# Substitutions in a nanobody against the RimM PRC barrel domain

The target was the PRC barrel domain of ribosome maturation factor RimM from *Moorella thermoacetica*.

Target sequence: EGHYYIYQLLGSRVYTTGGEFLGILRDILATGANDVYVVRNEDAGEILIPALKTVVRQVDLARKEIRVELPPGL

Starting nanobody, numbered sequentially along the chain: QVQLVESGGGLVQAGGSLRLSCAASGFTGPIFLSAWFRRAPGKEREFVAAILWSDGETFYTDSVKGRFTISRDHAKNTVSLQMNSLRPEDTAVYYCATQISLNAPLYWGQGTRVTVSA

Computed backbone of the complex, before any changes:
Amino acid sequence: EGHYYIYQLLGSRVYTTGGEFLGILRDILATGANDVYVVRNEDAGEILIPALKTVVRQVDLARKEIRVELPPGL
Amino acid sequence: QVQLVESGGGLVQAGGSLRLSCAASGFTGPIFLSAWFRRAPGKEREFVAAILWSDGETFYTDSVKGRFTISRDHAKNTVSLQMNSLRPEDTAVYYCATQISLNAPLYWGQGTRVTVSA
């Protein structure tokens, strides 16, 4: 089930499936369909992550971690 | 080096239309995502729309759905925002943003001003 309240997700550490740290989830942009996560990293700036199931692979609420998959060939 | 240049802003009456364009240069390889944000006077920047370059999937904030259309042009390396049925509340500086990969930060343009008169 991918149904979460916003407060459960904010502050999560966001990683690629390969283990690269991308930043902290600071905001969720509501679009009425698939939302867009705003991830901030002090060193890297702002990253937008569309909350598609081909992209967001794992959400671990207990650990406050989110795993995202990089597109192949990039 | 990456540059984003917005154009197409201006003054328009409520109910009118404008088309914003954002030309991207200096990118090496495919682009992951482009987006438009806006900042009204005295307000924080807010999301308007985004598009994935690979398949053209679009994302819109609720207040612009059905009125604004984001699109991209691979040949010209541009992203556009067609704004129809404009309202005074759409008055803002509109910023183009582009993300070359999922794990890279956004690059930002300088903005183009849109003023919608009653």

None of these binders was made or tested, and their structures and binding effects are all predictions.

## Trial 1: Ser54→Ala + Asp55→Asn

The binder with Ser54→Ala + Asp55→Asn was predicted to match the starting design. Neither CDR2 position touched the target steadily, before or after. Elsewhere, binder Leu52 gained contact with target Pro50, while binder Phe59 lost its packing against target Asn34 and Leu52, as did binder Gln99 against target Leu48. The starting design remained the running best.

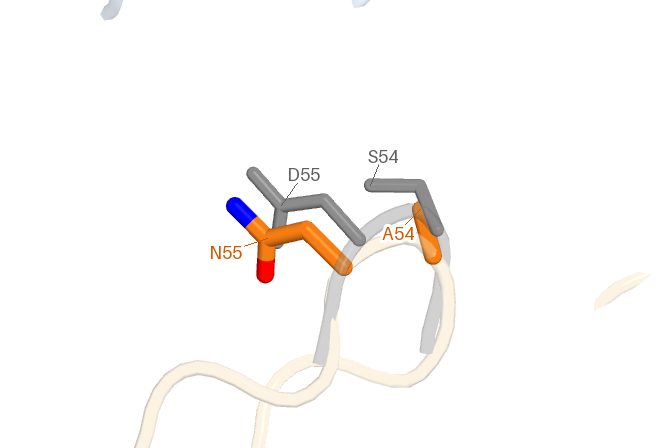
Ser54→Ala + Asp55→Asn, with old side chains gray and new ones orange; target residues, otherwise blue, are too distant to appear. Only one of the repeated predictions is pictured each time, with dashes for its possible hydrogen bonds; the description keeps to bonds found in a majority of the models.

## Trial 2: Phe59→Leu

Phe59→Leu counted as a heavy loss for predicted binding. The CDR2 phenylalanine had rested against target Asn34, Val36, Pro50 and Leu52. With leucine, the binder could not be placed reliably, so no new contacts could be read. Since both residues are hydrophobic, the site probably depended on the size and flat face of the ring. Phe59 was retained.

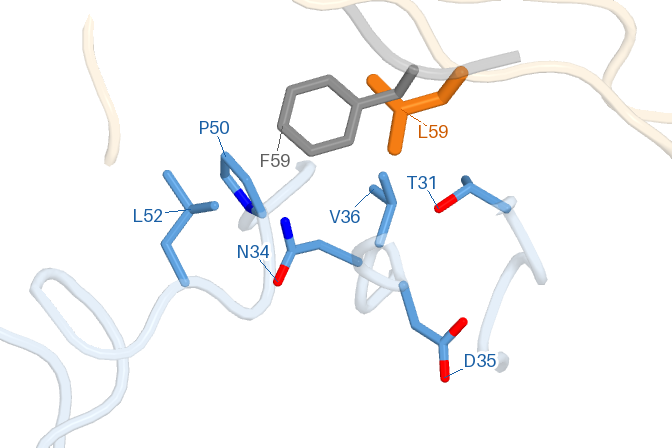
Phe59→Leu beside target Thr31, Asn34, Asp35, Val36, Pro50 and Leu52.

## Trial 3: Ser54→Ala + Pro105→Gly

The Ser54→Ala + Pro105→Gly variant, modelled with the target, appeared to be a slightly stronger binder. Position 54 still made no lasting contact. In CDR3, Pro105 had lain against target Ala44 and Gly45, whereas glycine only grazed Ala44, Glu46 and Ile47. Binder Leu52 again gained contact with target Pro50.

Removing the proline ring may have let the loop settle, but the gain could not be assigned to either substitution alone. Both entered the running best.

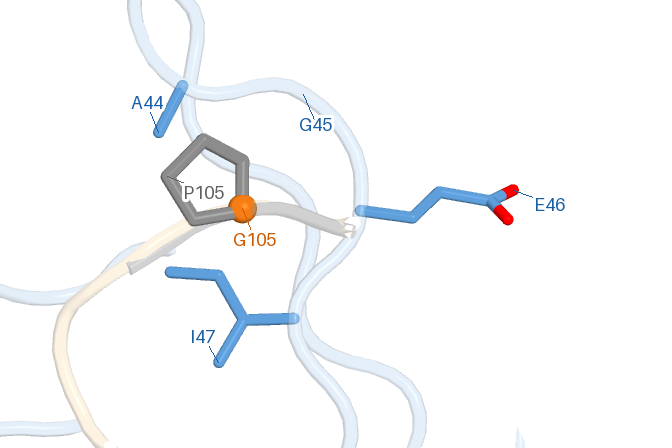
Pro105→Gly beside target Ala44, Gly45, Glu46 and Ile47.

## Trial 4: Leu52→Ser

The binder with Leu52→Ser was predicted to fall far short of the running best. This CDR2 leucine had covered target Pro50, and with serine no dependable arrangement of the complex emerged. A short, polar side chain was presumably a poor partner for the nonpolar proline ring. The binder kept Leu52.

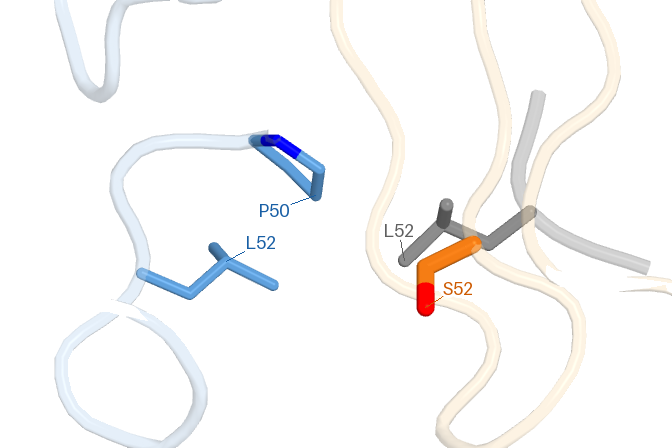
Binder Leu52→Ser beside target Pro50 and the target's own Leu52.

## Trial 5: Gln99→Tyr

Gln99→Tyr amounted to a large setback for predicted binding. The CDR3 glutamine had packed against target Ile47 and Leu48 and formed a hydrogen bond to the Leu48 backbone. Tyrosine also bonded to that backbone and touched Leu48 and Pro50, but the binder sat differently on the target. The bulky, rigid ring probably did not fit the original arrangement, and Gln99 stayed.

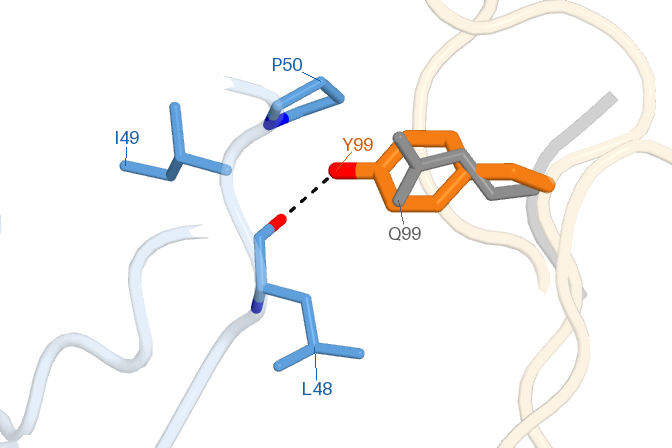
Gln99→Tyr near target Leu48, Ile49 and Pro50, with the old binder superimposed on the new pose.

## Trial 6: Ala104→Leu

In the modelled complex, the Ala104→Leu variant seemed a weaker binder. Both side chains at this CDR3 position merely brushed target Ile47, so the added bulk bought no packing. Meanwhile, binder Glu57 and Phe59 lost contact with target Leu52, and binder Gln99 with target Ile47. Leucine may have disturbed the seating of the binder, and it was not carried forward.

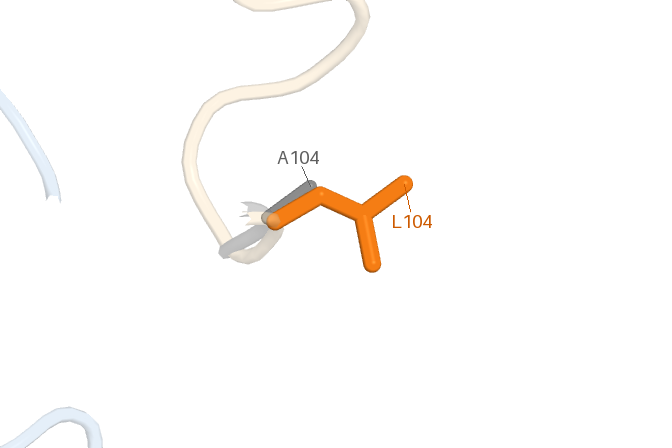
Ala104→Leu, with no target residue near enough to be drawn.

## Trial 7: Glu57→Leu

The binder with Glu57→Leu was predicted to outbind the running best. Both residues at this CDR2 position lay against target Leu52, so the partner was unchanged and the likely difference was chemical. A carboxylate beside a nonpolar side chain can lose favorable contact with water, whereas two leucines shield each other's hydrophobic surface. Leu57 joined the running best.

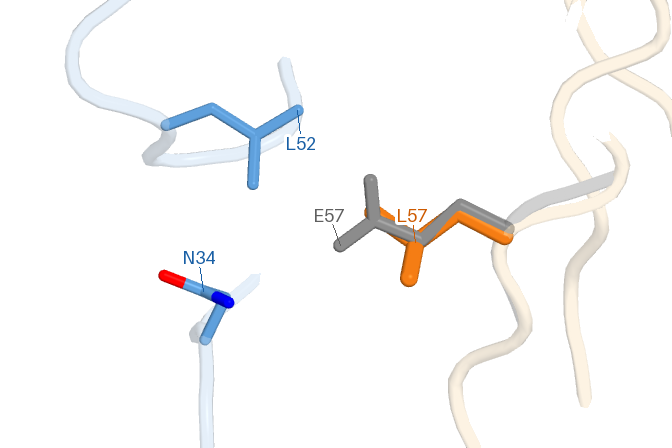
Glu57→Leu beside target Asn34 and Leu52.

## Trial 8: Asn103→Tyr

Asn103→Tyr ranked as a loss for predicted binding. The CDR3 asparagine had packed against target Glu20 and formed a hydrogen bond with it. Tyrosine preserved both interactions and also reached target Thr16, Leu22 and Leu70, but binder Leu106 lost its packing against target Glu46. Accommodating the ring may have cost more elsewhere in the loop than its contacts repaid. Asn103 was kept.

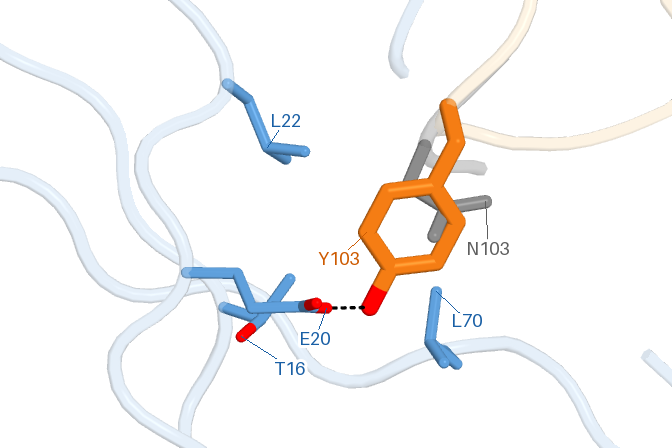
Asn103→Tyr among target Thr16, Glu20, Leu22 and Leu70.

## Trial 9: Leu57→Ile

The Leu57→Ile variant, modelled with the target, seemed about equal to the running best as a binder. Isoleucine only skimmed target Leu52, against which leucine had packed. Binder Phe32, Phe59 and Leu102 also lost contact with target Pro71, Thr31 and Ile49, respectively. The similar outcome suggested that nonpolar character mattered more than exact shape at position 57. Leucine remained in place.

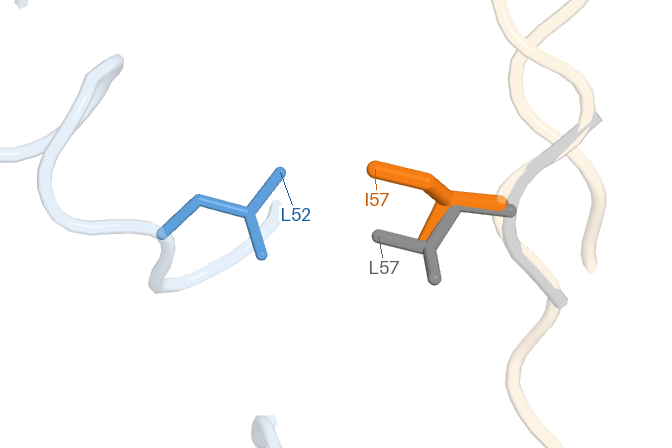
Leu57→Ile beside target Leu52.

## Trial 10: Asp55→Asn

The binder with Asp55→Asn was computed to bind more strongly than the running best. Aspartate had made no steady contact, and asparagine touched target Leu74 only lightly. However, binder Leu52 and Ala54 now packed against Leu74, while binder Phe32 lost contact with target Pro71. Removing the charge may have helped CDR2 approach this hydrophobic residue, and Asn55 was carried forward.

The same substitution had brought no gain alongside Ser54→Ala in trial 1. That binder lacked Leu57 and Gly105, so the benefit apparently depended on the surrounding sequence.

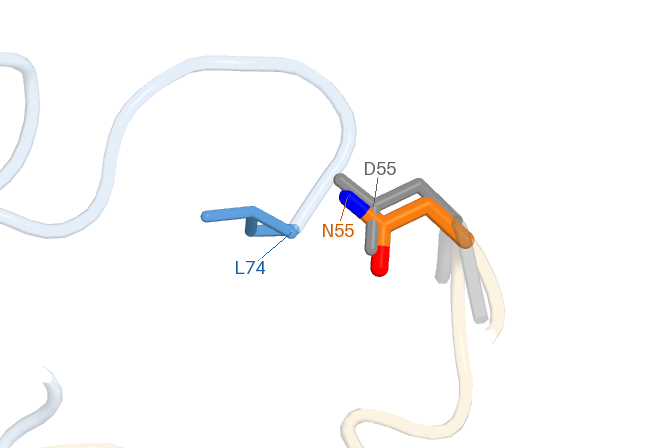
Asp55→Asn beside target Leu74.

## Trial 11: Leu52→Met

Leu52→Met was a step backward for predicted binding. The binder's leucine had contacted target Pro50 and Leu74, while methionine contacted target Pro50 and Leu52. Binder Ala54 also lost Leu74, although binder Phe32, Leu33 and Ser101 gained target Pro71, Pro50 and Leu74, respectively. Together with the serine result, this suggested that the site preferred a branched hydrophobic side chain to a flexible or polar one. The running best was unchanged.

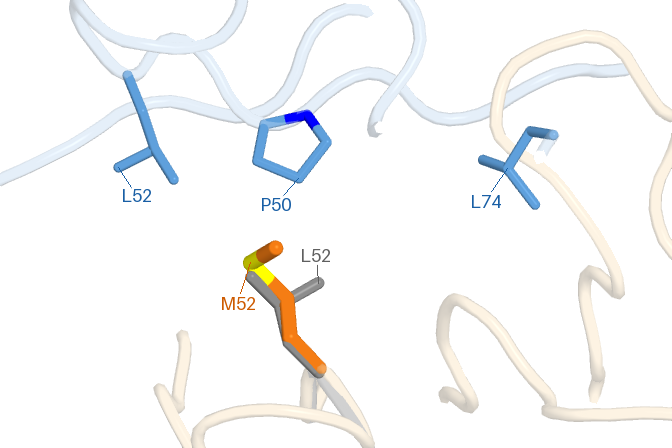
Binder Leu52→Met among target Pro50, Leu52 and Leu74.

## Trial 12: Ile100→Leu

Modelled in the complex, the Ile100→Leu variant appeared to bind slightly more strongly. Neither residue at this CDR3 position made sustained contact with the target, so the contacts did not explain the gain. Leu100 became part of the running best.

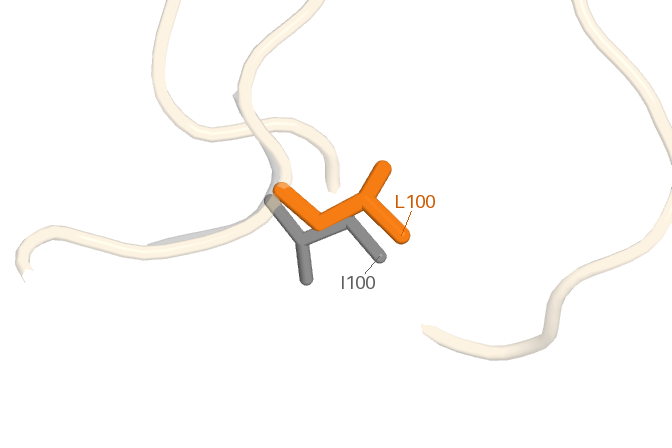
Ile100→Leu, with no target residue close enough to be shown.

## Trial 13: Phe32→Tyr

The binder with Phe32→Tyr was expected to bind about as well as the running best. The CDR1 ring stayed on target Pro50 and exchanged Leu70 for Pro71. Binder Leu33, Ser101 and Leu102 gained packing against target Pro50, Leu74 and Pro71, respectively, while binder Ala54, Leu102 and Asn103 lost it against target Leu74, Ile49 and Glu20. These shifts may have offset one another, and Phe32 was retained.

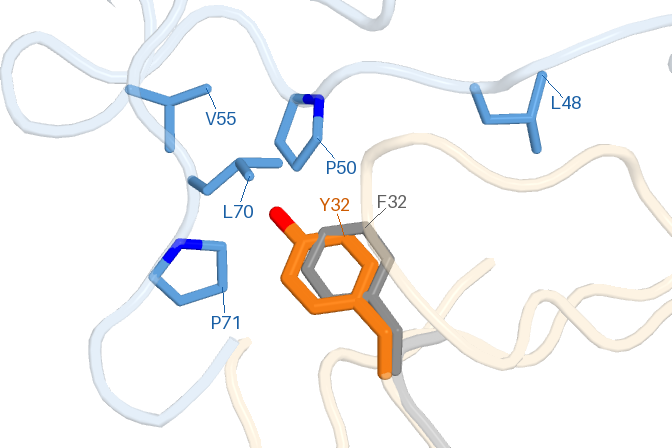
Phe32→Tyr among target Leu48, Pro50, Val55, Leu70 and Pro71.

## Trial 14: Ala54→Val + Gly105→Phe

Ala54→Val + Gly105→Phe counted as neutral for predicted binding. Valine, like alanine, rested on target Leu74. Phenylalanine spread over target Asn41, Ala44, Gly45, Glu46 and Ile47, a surface that glycine had hardly reached.

However, binder Arg45 came close to the like-charged target Arg40, and binder Asn103 lost its packing against target Glu20. Binder Pro30 gained target Leu74, and binder Phe32 traded target Leu70 for Pro71. Repulsion may have cancelled the added packing, though the effects of the two substitutions could not be separated. Neither was kept.

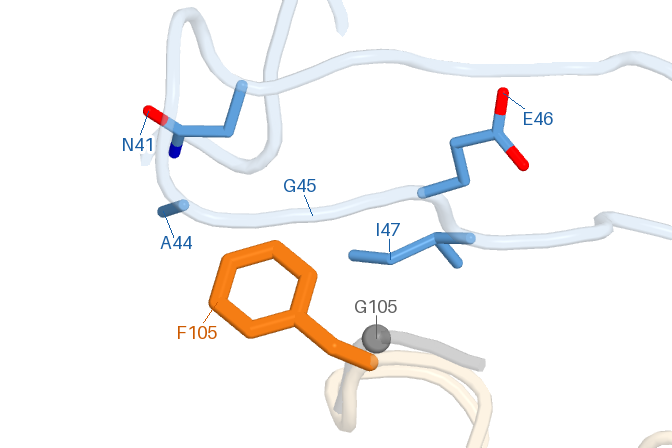
Gly105→Phe beside target Asn41, Ala44, Gly45, Glu46 and Ile47.

## Ser54→Ala + Asp55→Asn + Glu57→Leu + Ile100→Leu + Pro105→Gly

The best design overall, from trial 12, carried these five substitutions and was predicted to bind far better than the starting nanobody. Its interface was modelled with confidence.

Final sequence: QVQLVESGGGLVQAGGSLRLSCAASGFTGPIFLSAWFRRAPGKEREFVAAILWANGLTFYTDSVKGRFTISRDHAKNTVSLQMNSLRPEDTAVYYCATQLSLNAGLYWGQGTRVTVSA

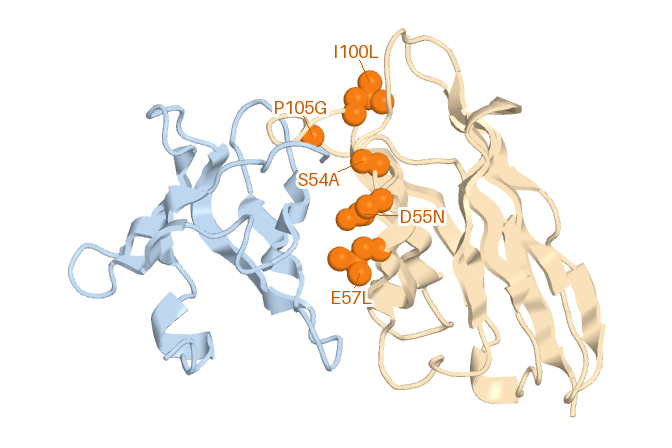
The final complex, with the target pale blue, the binder pale orange and side chains that differ from the start shown as orange spheres.

## What the predictions favored for this target

The predictions favored a largely hydrophobic binder surface over target Leu48, Pro50 and their neighbors. Binder Leu33, Phe37 and Leu106 covered target Leu48, and binder Phe32, Leu52 and Phe59 surrounded target Pro50. Binder Phe47 met target Leu29, and binder Leu102 met target Ile49 and Leu70. Polar links completed the interface: a salt bridge from binder Arg45 to target Glu46, a hydrogen bond from binder Asn103 to target Glu20, and hydrogen bonds from binder Lys65, Gln99 and Leu106 to the target backbone at Thr31, Leu48 and Glu46, respectively.

The most sensitive binder positions examined were 59, which favored an aromatic ring, 52, which favored leucine, and 99, which favored the slender, polar glutamine. CDR2 also fared better without its acidic residues, with leucine or isoleucine at 57 and, in the later background, asparagine at 55. Position 32 accepted either aromatic residue tried, while 54 and 105 appeared tolerant.

The predictions argued against smaller side chains at 52 and 59, methionine at 52, and added bulk at 99, 103 and 104. Reaching more target residues did not by itself improve predicted binding.